# Editing a nanobody against a Corynebacterium DUF4284 family protein

The surface covered by this nanobody spans helices, strands and loops of a putative DUF4284 family protein from Corynebacterium, mixing acidic side chains with aromatic and aliphatic ones. All structures and binding outcomes here are computational estimates, and none has been measured.

Target sequence: MSAHTEPVSIWVGDFASEAELEGYLAIDYSEIHDDDDFLASAFTQDFEIEYYDEDCREAYRAEIGGLSWQELVEPLSYAEYFADQIPDTIDEKTCVIAVYNLAFDGHITHKNGVVFVGCYEYHR

Starting nanobody: QVQLVESGGGLVQVGGSLRLSCVVSGSVSSINAMGWYRQAPGKRREMVADINKFGFERYAGSVKGRFTISRDNAKKTSYLQMNNVKPEDTGVYYCRLLSFGSYWGQGTQVTVSS

This is the structural model for those sequences.
Amino acid sequence: MSAHTEPVSIWVGDFASEAELEGYLAIDYSEIHDDDDFLASAFTQDFEIEYYDEDCREAYRAEIGGLSWQELVEPLSYAEYFADQIPDTIDEKTCVIAVYNLAFDGHITHKNGVVFVGCYEYHR
Amino acid sequence: QVQLVESGGGLVQVGGSLRLSCVVSGSVSSINAMGWYRQAPGKRREMVADINKFGFERYAGSVKGRFTISRDNAKKTSYLQMNNVKPEDTGVYYCRLLSFGSYWGQGTQVTVSS
């Protein structure tokens, strides 16, 4: 086991506003009733994610389009660990969703214009 | 509407200290990171320091060991403590907030003189 590496799973997408991105990610914790349910947000329903720690999520909508991968992810925590691992096909997206300490398996890679980019490693 | 207000800039002698503050006003649903960038005339804006939601601090190599970032979540404020300043620290310092958007302050001038 490499010492103290942790996963970060990253999605990209487009939303018309910050409020739409926030609404996509908003979790309604009153809806969680059994172990088989996915978290109650549009995001976690789209990608069938049972749990993640909301405090370990970073997401934002860039003010302008046309950013390179490196420019888009630069503001994210620990970006030095994954910014140089340029994805093959992520042009034109303006939003990024990063979930730290989640190793998403990629069983769904595209939903509603949101694209799973990959799972990367970082060190705390 | 979210606004960032920097304060604490000004003139400081080489080897001296200065503390910058950045206060977030307005409604923000989450704060992912707060940071400080700087821009000298004729140069690109560069990251100086930031502090993420986990409390981990990141520093540019040129300021490591001299500058310290901190945040006060209750006051929605970040601080940049600048110690042992050098002439190359001269520039306009900008506060940045990362939430569901990326927000910048108007900047505060720091000038290091002998």
């Amino acid at each position: 086991m490499s010492a103290h590496t942790e996963p970060v799973s990253i999605w990209v997408g487009d939303f018309a506003s910050e409020a739409e991105l926030e609404g996509y990610l908003a979790i309604d914790y009153s809806e969680i009733h059994d172990d088989d349910d996915f978290l109650a947000s549009a995001f976690t329903q789209d990608f069938e994610i049972e749990y993640y720690d909301e405090d370990c999520r970073e997401a934002y909508r860039a003010e302008i389009g046309g950013l390179s991968w490196q420019e888009l992810v630069e503001p994210l925590s620990y970006a030095e660990y994954f910014a140089d691992q340029i994805p093959d096909t992520i042009d034109e997206k303006t939003c990024v969703i990063a979930v730290y300490n989640l190793a998403f398996d990629g069983h769904i890679t595209h939903k509603n214009g949101v694209v799973f980019v990959g799972c990367y490693e970082y060190h705390r | 509407q979210v606004q960032l207000v920097e304060s604490g800039g000004g003139l400081v002698q080489v080897g001296g200290s200065l503390r910058l503050s950045c206060v977030v006003s307005g409604s923000v649903s989450s704060i992912n990171a707060m940071g400080w960038y700087r821009q000298a005339p004729g140069k690109r804006r560069e990251m100086v320091a930031d502090i993420n939601k986990f409390g981990f601090e990141r520093y540019a190599g040129s300021v490591k060991g001299r500058f310290t970032i901190s945040r006060d979540n209750a006051k929605k404020t970040s601080y940049l403590q600048m110690n042992n300043v050098k002439p190359e620290d001269t520039g306009v310092y900008y506060c940045r907030l990362l939430s569901f958007g990326s927000y910048w302050g108007q900047g505060t001038q720091v000038t290091v003189s002998s």

Numbering runs sequentially along each chain and follows no antibody scheme. Edits are always in the binder, and each mutant is compared with the parent sequence, the best design up to that point.

## 1. R96S

Binder Arg96, in CDR3, forms a salt bridge with target Glu74 and rests against target Pro75. With serine here, predicted affinity falls sharply, and the edit is discarded. The mutant cannot be placed reliably on the target, plausibly because serine has neither the charge nor the reach of arginine.

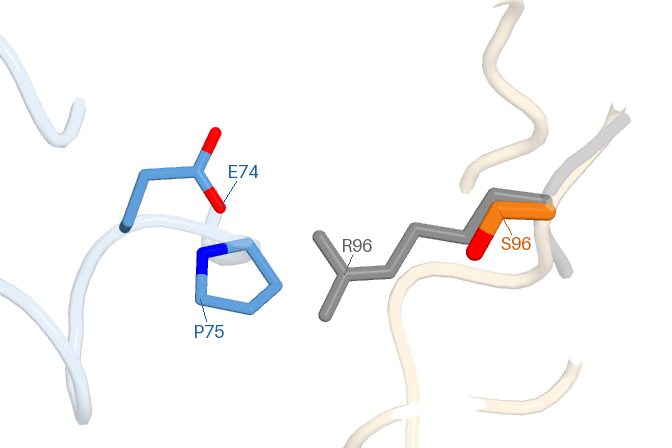
R96S beside target Glu74 and Pro75, overlaid on the parent pose, with the old side chain gray, the new one orange and target residues blue. These views use one predicted model apiece and draw its polar contacts as dashes; the text follows the consensus of the predictions, so the two can differ.

## 2. S99G

Binder Ser99, in CDR3, only grazes target Ala59 and Tyr60. Glycine is predicted to be deleterious and is not kept. Local contact stays marginal, but binder Tyr37 and Arg96 lose their bonds to target Glu74. Added flexibility may unsettle the loop.

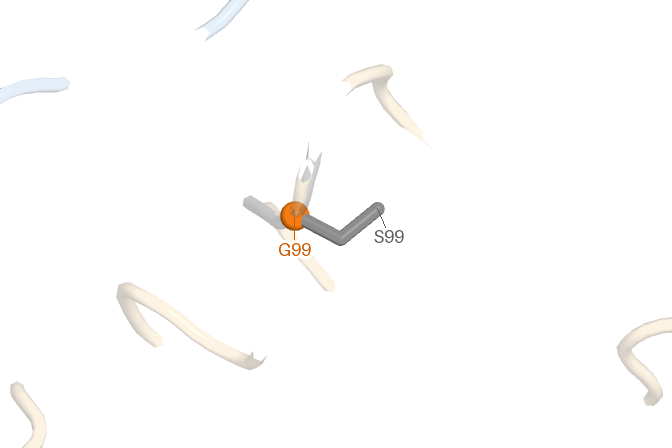
S99G, with no target residue near enough to be drawn.

## 3. S30D/I31M/S102L

Binder Ser30 and Ile31, in CDR1, make no consistent target contact, while Ser102 in CDR3 brushes target Arg61. The mutant comes out far ahead in the prediction and becomes the parent sequence.

Binder Asp30 pairs with target Arg57, Leu102 lies against target Tyr60 and Pro75, and Met31 remains uninvolved. Binder Asn32 loses a hydrogen bond to the target backbone. Both charge pairing and nonpolar burial could help, but their effects cannot be separated here.

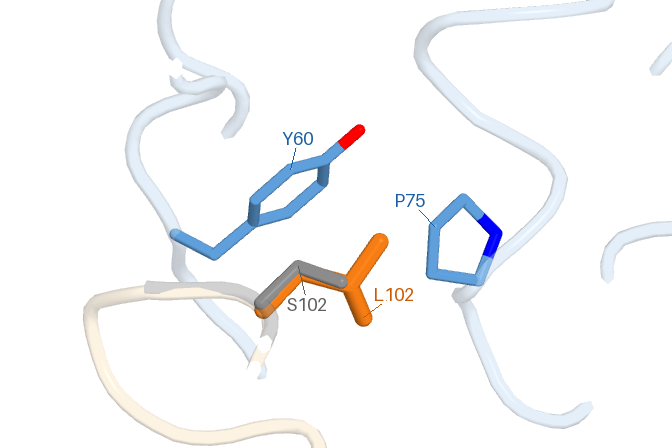
S102L beside target Tyr60 and Pro75.

## 4. F54L

Binder Phe54, in CDR2, lies against target Asp55 and Cys56. Leucine is predicted to be neutral, so the parent sequence stays. The smaller side chain hardly reaches those residues, but neighboring bonds rearrange, and a new salt bridge from binder Lys53 to target Asp55 may compensate.

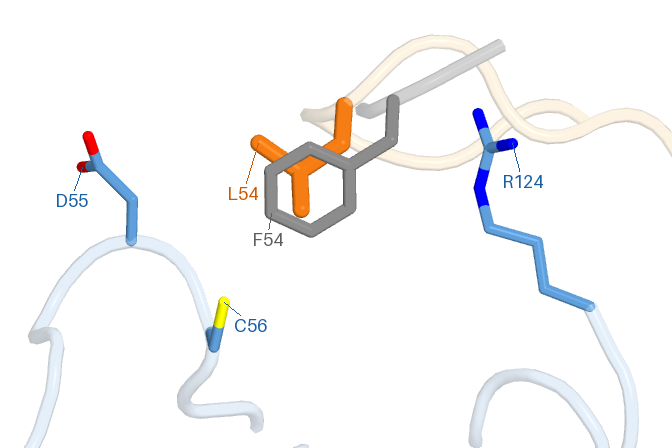
F54L near target Asp55, Cys56 and Arg124.

## 5. F56W

Binder Phe56, in CDR2, leans on target Tyr78. Predicted affinity is essentially unchanged with tryptophan, which is not adopted. It meets the same tyrosine, so the larger ring apparently adds little.

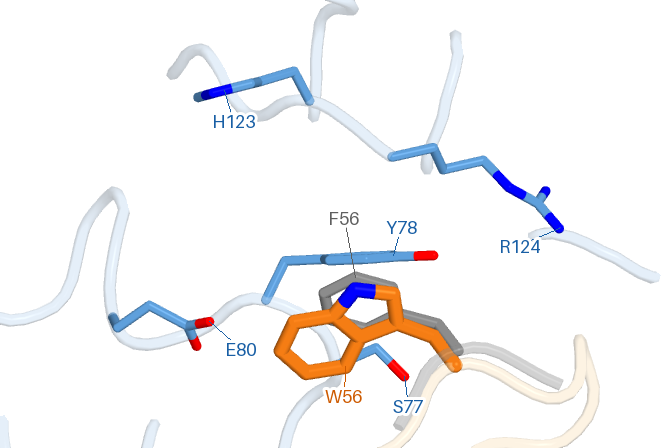
F56W among target Ser77, Tyr78, Glu80, His123 and Arg124.

## 6. G101D

Binder Gly101, in CDR3, lightly touches target Glu18, Tyr60 and Arg61. Aspartate is computed to be unfavorable and is dropped. It presses against target Glu18, where repulsion between the carboxylates is the likely cost.

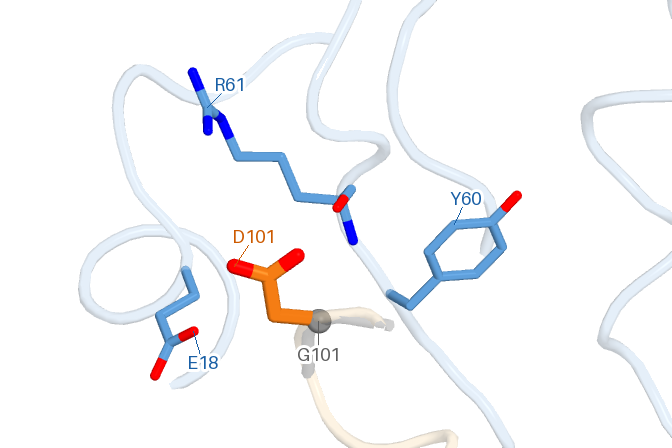
G101D near target Glu18, Tyr60 and Arg61.

## 7. D30N

Binder Asp30 forms a salt bridge with target Arg57. Asparagine leaves predicted binding about level, and Asp30 stays. The uncharged amide only skims the arginine, suggesting that the bridge contributes little. This points toward Leu102 as a source of the gain in mutant 3, without proving it.

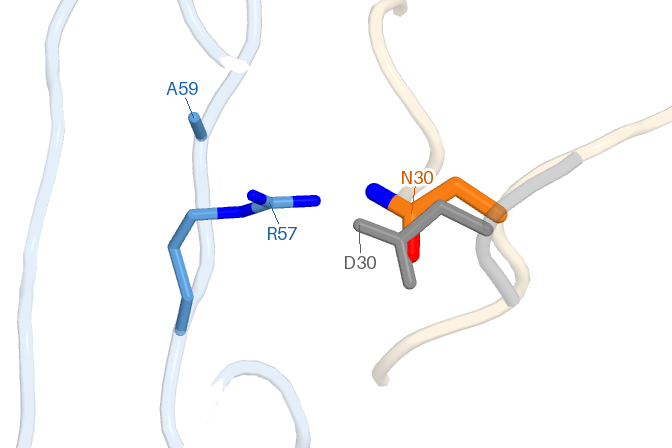
D30N near target Arg57 and Ala59.

## 8. R96E

Binder Arg96 still pairs with target Glu74 and contacts target Pro75. Reversing its charge is predicted to diminish binding greatly, and arginine is retained. The glutamate sits close to target Glu74, probably turning attraction into repulsion.

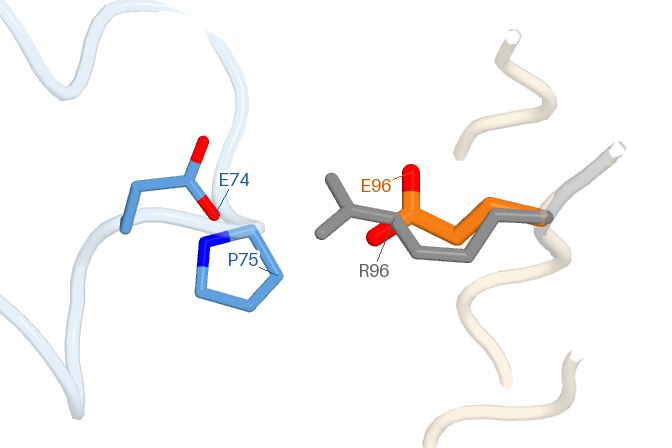
R96E beside target Glu74 and Pro75.

## 9. N52T/L98F/L102A

Binder Asn52, in CDR2, touches target Ser77 and hydrogen-bonds to target Tyr78. In CDR3, Leu98 and Leu102 share target Tyr60 and Pro75, with Leu98 also reaching target Glu58 and Leu76. The mutant falls far behind in the prediction and is rejected.

Binder Thr52 keeps only target Ser77, Phe98 keeps only target Pro75, and Ala102 leaves the patch. Binder Tyr37 and Arg96 also release target Glu74. Poorer nonpolar coverage is a plausible cause, though no single edit can be blamed.

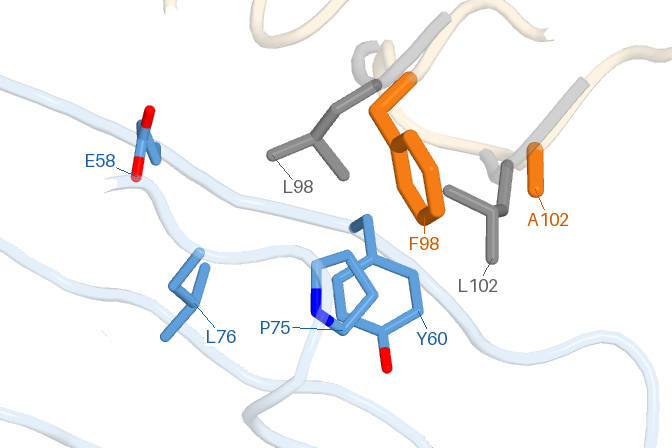
L98F and L102A near target Glu58, Tyr60, Pro75 and Leu76.

## 10. N52Y

Binder Asn52 again starts against target Ser77, hydrogen-bonded to target Tyr78. Tyrosine is predicted to boost binding, and this mutant becomes the parent sequence.

Binder Tyr52 stretches along target Pro75, Leu76 and Ser77 and hydrogen-bonds to the Pro75 backbone. Binder Phe54 gains contact with target Tyr78, Tyr100 and Tyr122. This broader aromatic coverage seems to outweigh the hydrogen bonds that binder Lys53 loses to the target backbone.

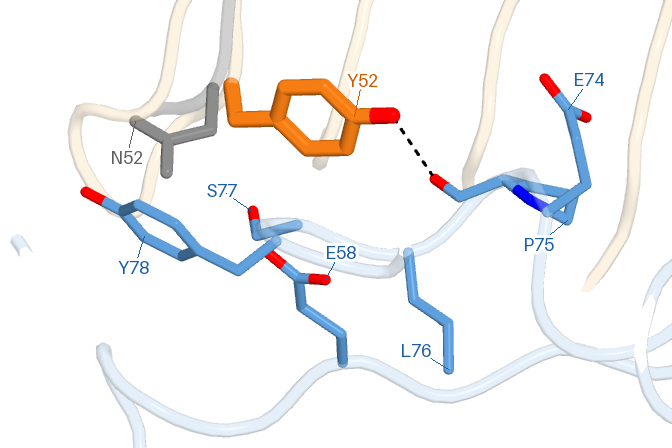
N52Y beside target Glu58 and the stretch from Glu74 to Tyr78.

## 11. F54Y/R58K/R96Y

Binder Phe54 now nestles among target Cys56, Tyr78, Tyr100, Tyr122 and Arg124. Binder Arg58, in CDR2, and Arg96 both form salt bridges with target Glu74. Predicted affinity falls steeply, and none of the edits is kept.

The nanobody shifts: its Tyr54 bonds to target Asp55, Lys58 turns to target Glu80, and Tyr96 finds no lasting partner. Losing both bridges to target Glu74 could explain much of this, although the edits are not isolated.

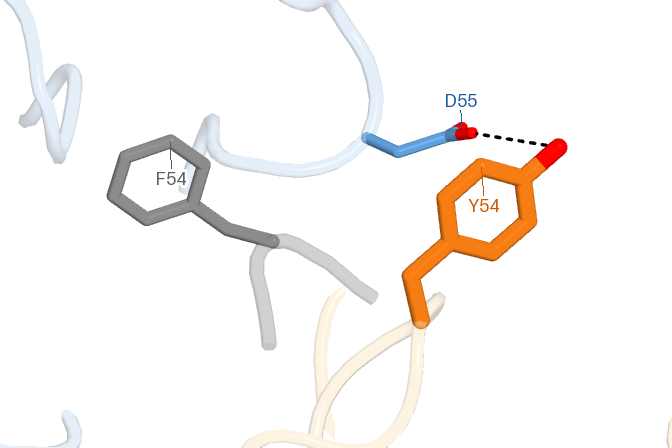
F54Y beside target Asp55, with the parent overlaid on the mutant's pose.

## 12. F54P

Binder Phe54 occupies the same tyrosine-rich site on the target. Proline is computed to be highly unfavorable and is discarded. It makes no persistent contact, the pose moves, and binder Tyr52 leaves target Pro75. Unlike the leucine tolerated earlier, proline offers little reach and constrains the backbone, which may distort CDR2.

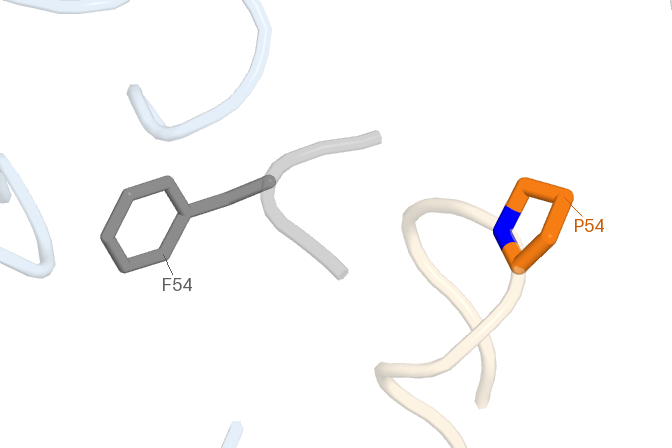
F54P, with the parent overlaid on the mutant's pose and no target residue near enough to be drawn.

## 13. F54L/L102V/Y103N

Binder Phe54 sits among the target tyrosines, Leu102 covers target Tyr60 and Pro75, and Tyr103 in CDR3 hydrogen-bonds to target Glu18. The combination is predicted to be deleterious, so the parent sequence stands.

Binder Leu54 meets target Cys56, Glu58 and Tyr100, Val102 exchanges target Pro75 for Glu63, and Asn103 disengages. The bonds from binder Tyr37 and Arg96 to target Glu74 also disappear. Any of the shortened side chains could contribute, since F54L was neutral only in an earlier background.

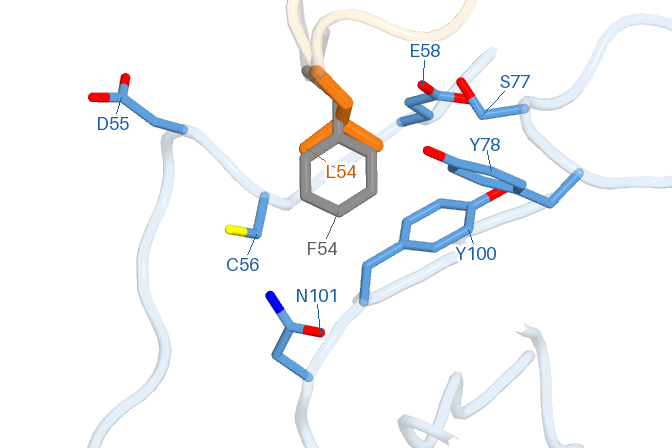
F54L near target Cys56, Glu58, Tyr78 and Tyr100.

## 14. L102W

Binder Leu102 rests on target Tyr60 and Pro75. Tryptophan is predicted to diminish binding severely and is not carried forward. It touches target Glu63 and Pro75 but misses Tyr60, and binder Tyr37 and Arg96 again lose target Glu74. The bulky ring probably fits poorly and displaces neighboring contacts.

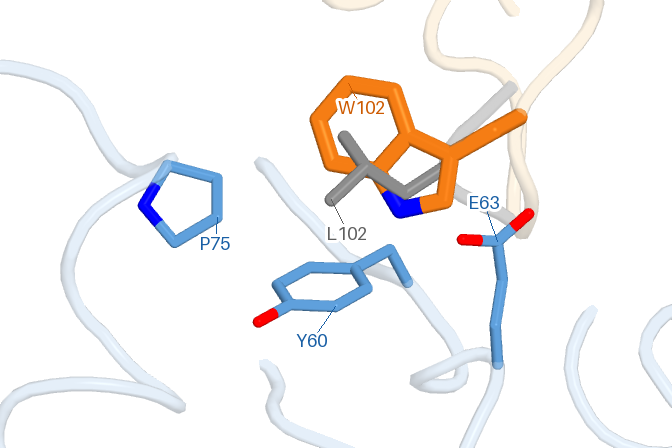
L102W beside target Tyr60, Glu63 and Pro75.

## 15. N32Q

Binder Asn32, in CDR1, lies against target Glu58 and hydrogen-bonds to the backbone of target Arg57. With glutamine, predicted affinity rises, making this the new parent sequence.

Binder Gln32 keeps the contact with target Glu58 but bonds to the backbone of target Ala59. Its extra methylene may allow better geometry along the strand, although the contacts alone do not establish this.

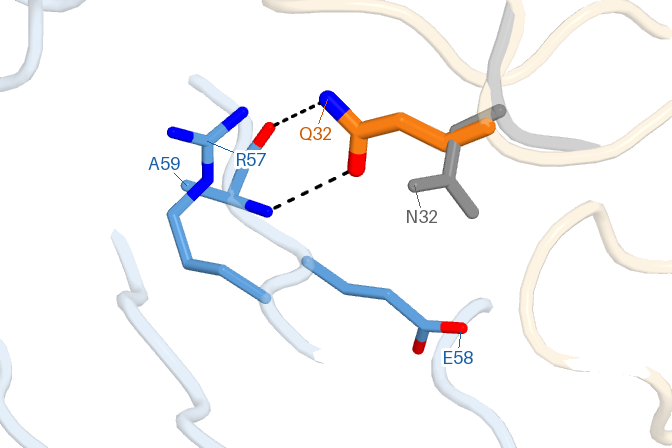
N32Q beside target Arg57, Glu58 and Ala59.

## 16. F56L/R96H/L98Y

Binder Phe56 contacts target Ser77 and Tyr78, Arg96 engages target Glu74 and Pro75, and Leu98 meets target Tyr60 and Pro75. This mutant comes out far behind in the prediction and is set aside.

Binder Leu56 and Tyr98 preserve their predecessors' contacts, with Tyr98 adding target Glu58 and Leu76. Binder His96, shorter than arginine and usually uncharged, loses touch with the target. It is the likeliest cause given mutants 1 and 8, but is not tested alone.

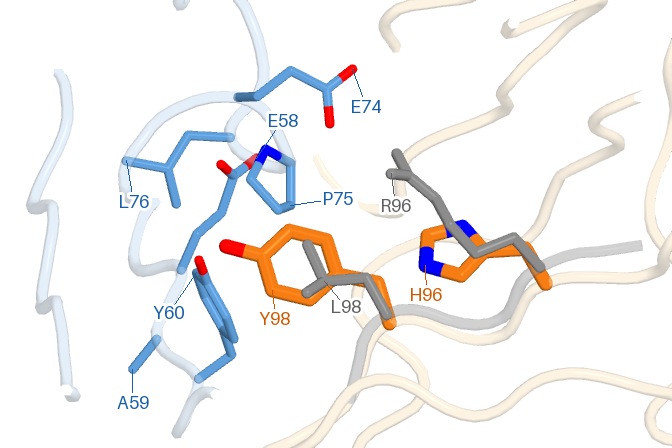
L98Y and R96H near target Glu58, Tyr60, Glu74, Pro75 and Leu76.

## 17. Y52F/S99M/F100R

Binder Tyr52 spans target Glu58 and Pro75 to Ser77, bonding to the Pro75 backbone, while Ser99 grazes target Ala59 and Tyr60. Binder Phe100, in CDR3, sits among target Leu21, Glu22, Leu25, Arg57 and Ala59 and pairs backbone to backbone with target Arg61. The edits are computed to be strongly unfavorable and are rejected.

Binder Phe52 lacks the bonding hydroxyl and retains only target Glu58 and Ser77, while Met99 stays peripheral. Binder Arg100 keeps the backbone bond but lies against target Glu18 and Glu22, leaving the leucines. The lost hydroxyl and lost nonpolar burial may both matter.

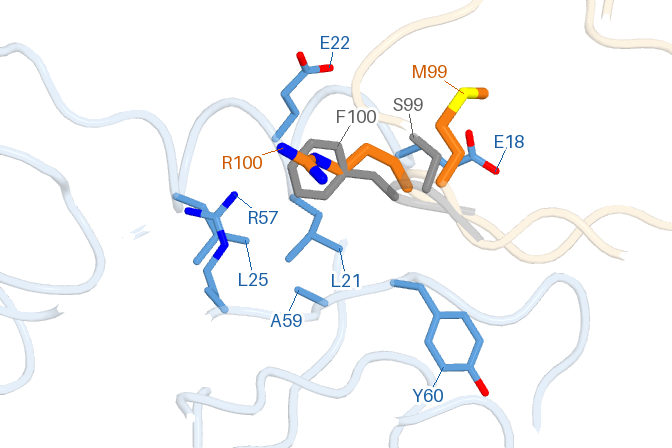
F100R and S99M near target Glu18, Leu21, Glu22, Leu25, Ala59 and Tyr60.

## What the target wants from a binder

The best design is mutant 15, carrying S30D/I31M/N32Q/N52Y/S102L. It comes out far ahead of the starting nanobody in the prediction, with a confidently modelled interface.

Final nanobody: QVQLVESGGGLVQVGGSLRLSCVVSGSVSDMQAMGWYRQAPGKRREMVADIYKFGFERYAGSVKGRFTISRDNAKKTSYLQMNNVKPEDTGVYYCRLLSFGLYWGQGTQVTVSS

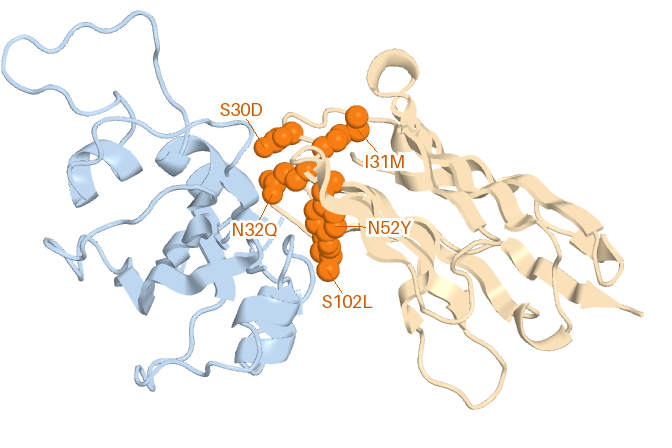
The final complex, with the target pale blue, the binder pale orange and side chains that differ from the start as orange spheres.

The predictions favor a long, positive side chain facing target Glu74: every mutant that replaces binder Arg96 does far worse, and binder Arg58 pairs with the same glutamate. Beside it, target Tyr60 and Pro75 suit medium-sized nonpolar residues, supplied by binder Leu98 and Leu102.

Tyrosine at binder position 52 and glutamine at 32 are each predicted to be beneficial, and both hydrogen-bond to the target backbone. Binder Phe54 covers the target's tyrosine cluster, while Phe100 covers target Leu21 and Leu25, though its contribution is never isolated. Binder position 30 tolerates losing its charge, and position 56 accepts a larger ring without predicted gain.

The predictions disfavor acidic residues at binder positions 96 and 101, which face target glutamates, as well as proline at 54, glycine at 99 and tryptophan at 102.